User: The target is a DUF2188 domain-containing protein: MLIRLQCEQRQWRVLHPDRPEPIEFRDGARAYDFAEALARLHFVDTGQRAAVRVEASGAYVEAVSYG
The starting binder is a nanobody: QVQLVESGGGLVQAGGSLRLSCAASGRRLIFYNVGWFRQAQGKEREFVATIEVLGGTTYYTNSVKGRFTISRDDATNTVYLQMNSLKPEDTAIYYCAAKDASVDTDYDDPDNYDYWGQGTQVTVSS

Predicted structure:
Amino acid sequence: MLIRLQCEQRQWRVLHPDRPEPIEFRDGARAYDFAEALARLHFVDTGQRAAVRVEASGAYVEAVSYG
Amino acid sequence: QVQLVESGGGLVQAGGSLRLSCAASGRRLIFYNVGWFRQAQGKEREFVATIEVLGGTTYYTNSVKGRFTISRDDATNTVYLQMNSLKPEDTAIYYCAAKDASVDTDYDDPDNYDYWGQGTQVTVSS
């Protein structure tokens, strides 16, 4: 499970692979906390690895992973 | 479909406390903003409190600020309303409601909530 966190036009978006619409935040710390909780709960619920990827300017970093 | 079940209501003396629970099944509440509404006999359903998804904001109607606290536990799929310093005017049926966090609509309008529990009675005696 890969949760993607993007910042575009000063808006933060959390993309979950099972949802067609992103969840938007004005605050990056709030967006990060939400993305982290999605990944953590996926691991708790399923035992499958989950991670948060922060994406910006064509680059990315894996910020956290569970499993 | 999200199924919501409220619990924790009952009879309490003025000045007392109750904690209401809203347990969800069918889907994870982590994607939802969750609100508490109440309806006193002969009155319209009114907004009490709302909690946005994790990392978001809480909102309260003015008459409950400082007395009620809304919280969420996404691991147990449950939302709570801690009610302190209860007054007779808090007597009502309390409803839990959920709306998708991706929809930007007013948090205090019951028409914006798609899923509702059956309600739990809170009675505050003087």
Where do they meet?

Reply: The target site combines helical Arg30, Phe34, Ala37 and Leu38, a strand from Ile23 to Phe25, and loop residues including His16, Arg19 and Glu21. Numbering is sequential along each chain, not by an antibody scheme. All structures and binding effects here are computed from modelled interfaces, not measured.

User: Binder Ile30, in CDR1, rests against target Phe34, Ala37 and Leu38. Is Ile30Lys favourable?

Reply: No, it is predicted to be strongly unfavourable. No reliable pose emerges, probably because a charge suits this hydrophobic patch poorly.

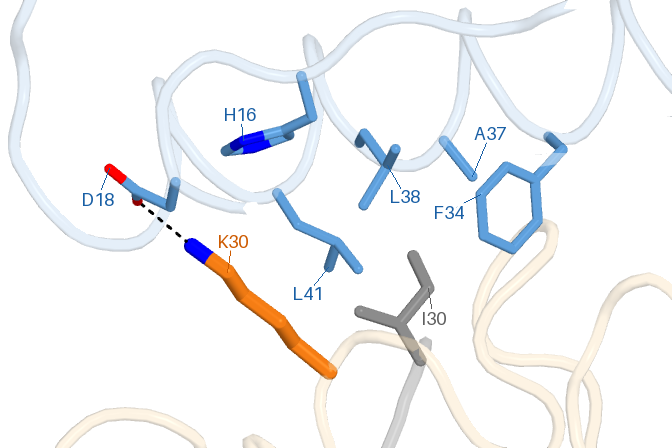
Ile30Lys near target Phe34, Ala37 and Leu38, with the old side chain gray, the new one orange and target residues blue. Only one of the repeated predictions is pictured each time, with dashes for its possible hydrogen bonds; only those that persist from model to model count as bonds in the text.

User: In CDR3, Ser102 hydrogen-bonds to target Glu21. How does Ser102Gly affect the favourability of binding?

Reply: It goes up in the prediction, making this mutant the parent sequence. Gly102 only grazes target Ile23 to Phe25 and Arg30, but the pose shifts. Binder Arg27 gains a salt bridge to Glu21, Phe31 reaches Ile23 and Leu54 reaches Ala37. Binder Arg28 loses its salt bridge to Asp45, while Ile30 leaves Ala37 and Val53 leaves Phe25. Glycine's small size and flexibility may permit this reseating.

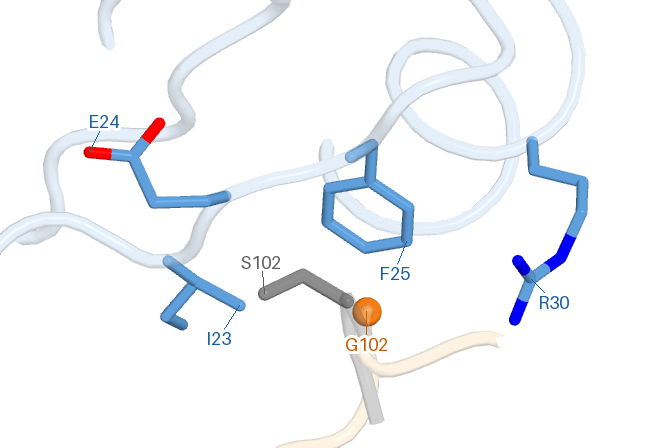
Ser102Gly near target Ile23 to Phe25 and Arg30, with the old binder overlaid on the new pose.

User: Leu54, in CDR2, lies against target Phe34 and Ala37. Does Leu54Ala make a stronger partner than the parent sequence?

Reply: No, a weaker one is predicted. Alanine touches target Asp33 and Phe34 but not Ala37, and presumably buries less hydrophobic surface.

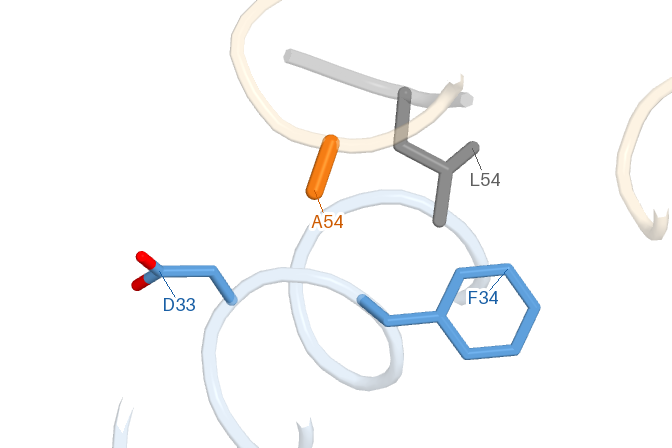
Leu54Ala near target Asp33 and Phe34, with the old binder overlaid on the new pose.

User: If that leucine's replacement were Leu54Asp instead, would binding stay the same?

Reply: No, predicted binding falls sharply. Aspartate keeps no stable target contact; its charge is probably unwelcome beside the Phe34 ring.

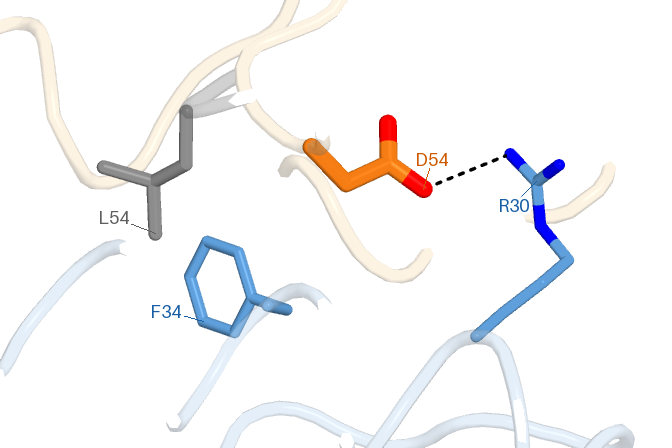
Leu54Asp near target Arg30 and Phe34, with the old binder overlaid on the new pose.

User: I can only afford mutants that improve binding. Does Asp100Leu qualify, given CDR3 Asp100's salt bridge to target Arg19?

Reply: It doesn't; modelled binding drops steeply, with no dependable pose. Leucine cannot pair with arginine's charge, which suggests the bridge is an anchor.

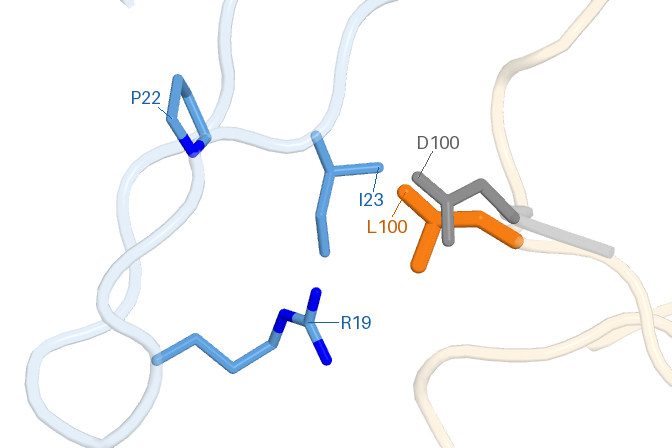
Asp100Leu near target Arg19, Pro22 and Ile23.

User: Tyr32, in CDR1, just brushes target Arg19. Would Tyr32Glu hurt?

Reply: Yes, it's predicted to hurt badly, leaving the pose uncertain. So light a contact doesn't explain that; perhaps the ring supports the binder's own loops.

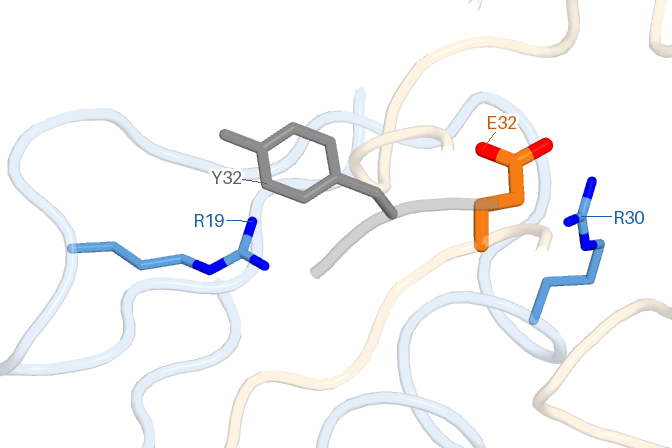
Tyr32Glu near target Arg19 and Arg30.

User: Neighbouring Phe31 nestles against target His16, Arg19, Ile23 and Leu38. Is Phe31Leu favourable?

Reply: No, it is computed to be very unfavourable, with no convincing pose. Hydrophobicity alone seems insufficient where a flat ring spanned several residues.

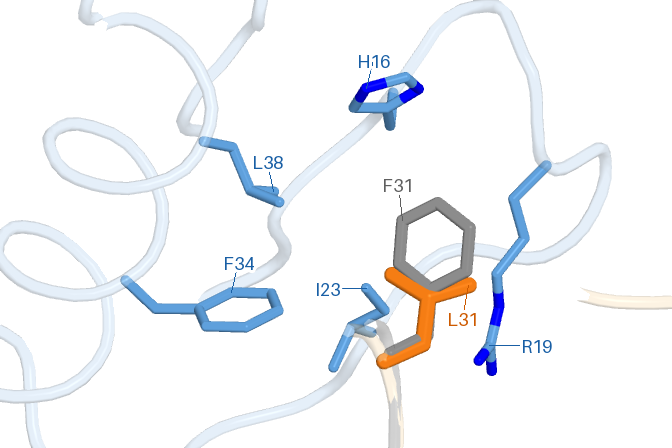
Phe31Leu near target His16, Arg19, Ile23 and Leu38, with the mutant overlaid on the earlier pose.

User: Back at Leu54, against target Phe34 and Ala37, what does Leu54Trp do to binding?

Reply: Predicted binding goes far down. Tryptophan touches both and adds target Asp33, so the contacts don't explain the loss. With alanine and aspartate also faring worse, this spot may need a medium-sized hydrophobe.

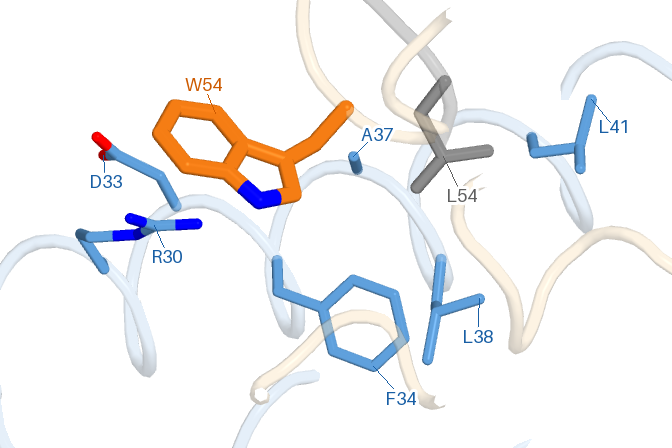
Leu54Trp near target Asp33, Phe34 and Ala37.

User: Val103, in CDR3, skims target Glu24. Does Val103Asp give a stronger partner?

Reply: Yes, a stronger one is predicted, and it becomes the parent sequence. Aspartate only skims target Arg30. Charge attraction may contribute, but no salt bridge appears to account for the gain.

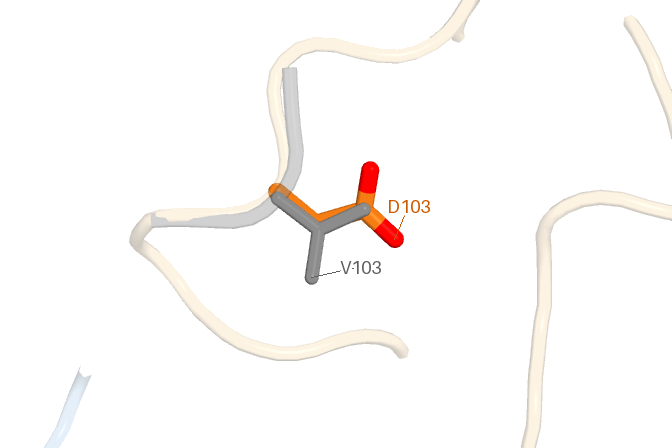
Val103Asp, with no target residue close enough to draw.

User: Phe31 now contacts target His16, Arg19 and Ile23. With Phe31Tyr as the only difference, would binding stay the same?

Reply: No, a large decrease is predicted. Tyrosine contacts target His16, Arg19 and Leu38, hydrogen-bonding to the first two, but the pose moves. Binder Arg28 and Ile30 reach Leu41, and Arg28 regains Asp45. Lost are the binder's Arg27 bridge to Glu21, Ile30 contact with Leu38 and Ala101 backbone hydrogen bond to Arg30. Accommodating the hydroxyl seemingly costs more than it returns.

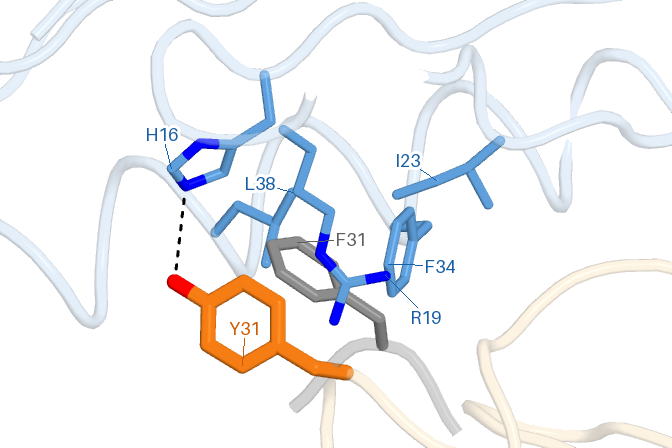
Phe31Tyr near target His16, Arg19, Ile23 and Leu38.

User: Gly102 now has a backbone hydrogen bond to target Arg30. Does the reversal, Gly102Ser, qualify as an improvement?

Reply: It doesn't; predicted binding is much weaker. Serine keeps that bond, touches target Phe25 and bonds to Glu24's backbone. However, binder Leu54 loses Phe34 and Ala101 loses its bond to Arg30, suggesting that even a small side chain disturbs the fit.

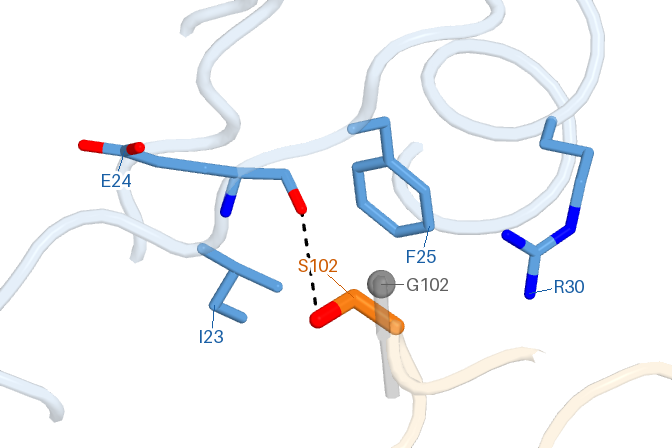
Gly102Ser near target Ile23 to Phe25 and Arg30.

User: Would Gly102Glu, at that same contact with Arg30, hurt?

Reply: Yes, severely, by prediction, and no trustworthy pose forms. Despite the nearby positive charge, this position seems to work best without a side chain.

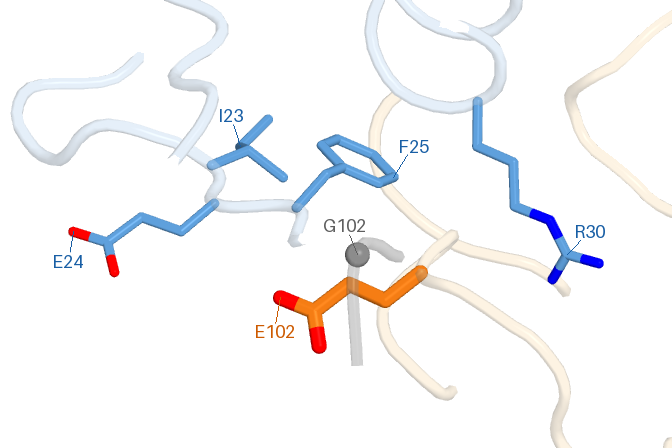
Gly102Glu near target Ile23 to Phe25 and Arg30.

User: Tyr107, in CDR3, has no lasting target contact. Is Tyr107Glu favourable?

Reply: Yes, it is predicted to be favourable and joins the parent sequence. Glutamate makes no lasting contact either, though binder Arg27 now meets target Pro20. The effect is probably indirect, through loop shape or overall charge.

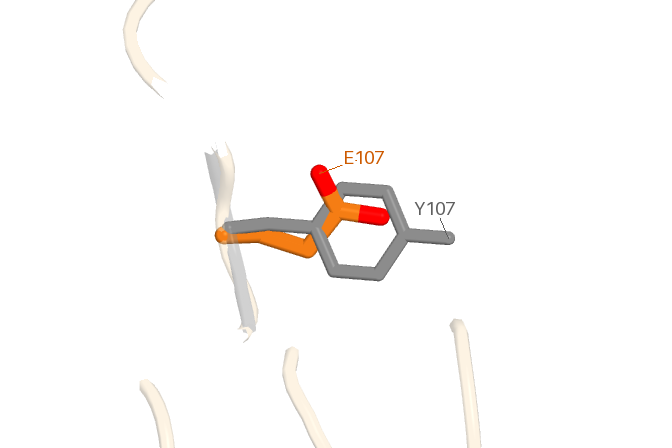
Tyr107Glu, with no target residue close enough to draw.

User: Tyr32 now lightly touches target Arg19 and Glu21. How does Tyr32Glu affect binding in this background?

Reply: Computed binding again plunges, without a reliable pose. Seeing this in two backgrounds fits a supporting role for tyrosine, though an unwelcome charge could also explain it.

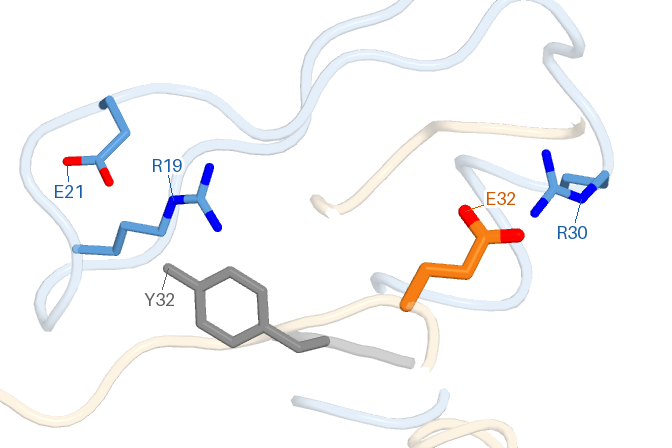
Tyr32Glu near target Arg19, Glu21 and Arg30, with the mutant overlaid on the earlier pose.

User: Pro110, in CDR3, makes no stable target contact. Does Pro110Gln give a stronger partner?

Reply: No, a roughly equivalent one is predicted, so proline stays. Glutamine doesn't engage the target either, which likely explains the tolerance.

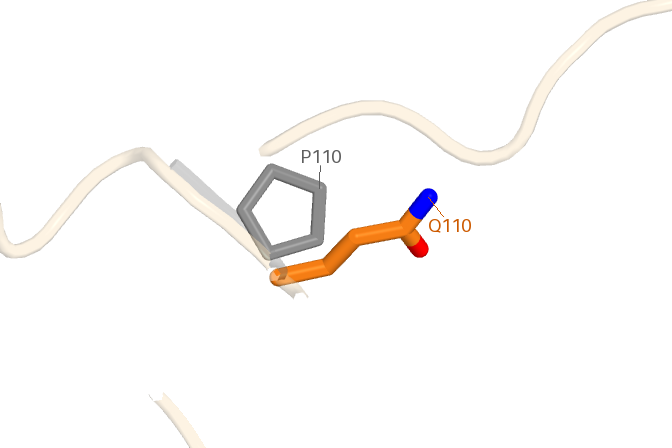
Pro110Gln, with no target residue close enough to draw.

User: Ala101, in CDR3, touches target Phe34 and has a backbone hydrogen bond to Arg30. Would Ala101Glu leave binding unchanged?

Reply: No, it is expected to decrease greatly, and the pose becomes uncertain. A long, charged side chain probably cannot fit where a methyl group meets Phe34.

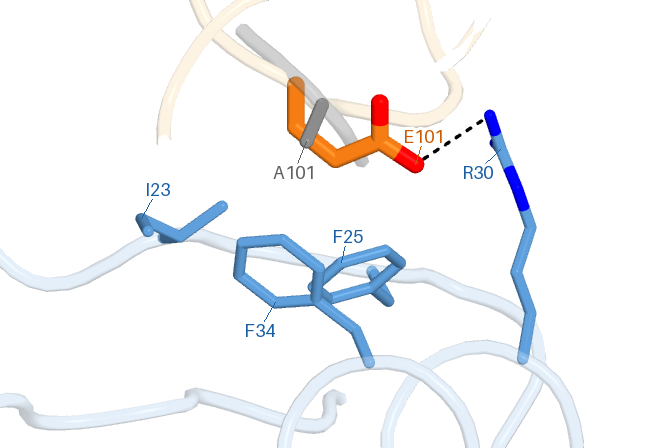
Ala101Glu near target Phe25, Arg30 and Phe34.

User: Gly55, in CDR2, has no persistent target contact in the parent sequence. Does Gly55Ser earn a place in my budget?

Reply: It doesn't; predicted binding is about flat, so glycine stays. Serine makes no persistent contact either. Binder Asp104 gains a salt bridge to target Arg26 while Leu54 loses Ala37, changes that may cancel.

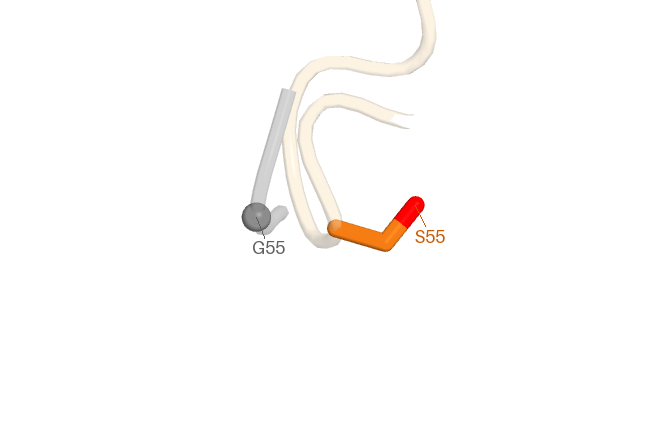
Gly55Ser, with no target residue close enough to draw.

User: Which design is best overall?

Reply: The one carrying Ser102Gly, Val103Asp and Tyr107Glu: QVQLVESGGGLVQAGGSLRLSCAASGRRLIFYNVGWFRQAQGKEREFVATIEVLGGTTYYTNSVKGRFTISRDDATNTVYLQMNSLKPEDTAIYYCAAKDAGDDTDEDDPDNYDYWGQGTQVTVSS
It is predicted to bind far better than the starting nanobody, with a confidently modelled interface.

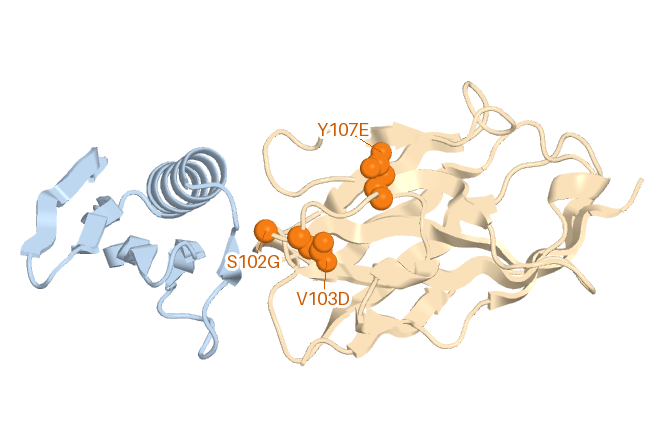
The final complex, with the target pale blue, the binder pale orange and side chains that differ from the start as orange spheres.

User: What does this target want from a binder?

Reply: The predictions favour hydrophobic cover for the target's helix: binder Ile30 on Leu38, Val53 on Phe34, and medium-sized Leu54 on Phe34 and Ala37. They favour phenylalanine at binder position 31, against target His16, Arg19 and Ile23. Two salt bridges hold the target's loop, binder Asp100 to Arg19 and Arg27 to Glu21, although Arg27 itself is untested.

Small Ala101 and Gly102 appear to let the binder's backbone reach target Arg30. Acidic residues are favoured at binder positions 103 and 107, for reasons the contacts leave unclear.

The predictions argue against charge at binder positions 30, 54, 101 and 102, against removing Asp100's charge, and against glutamate in place of Tyr32. They also disfavour resizing Phe31 or Leu54 and adding a side chain at 102, even when the replacement makes new contacts.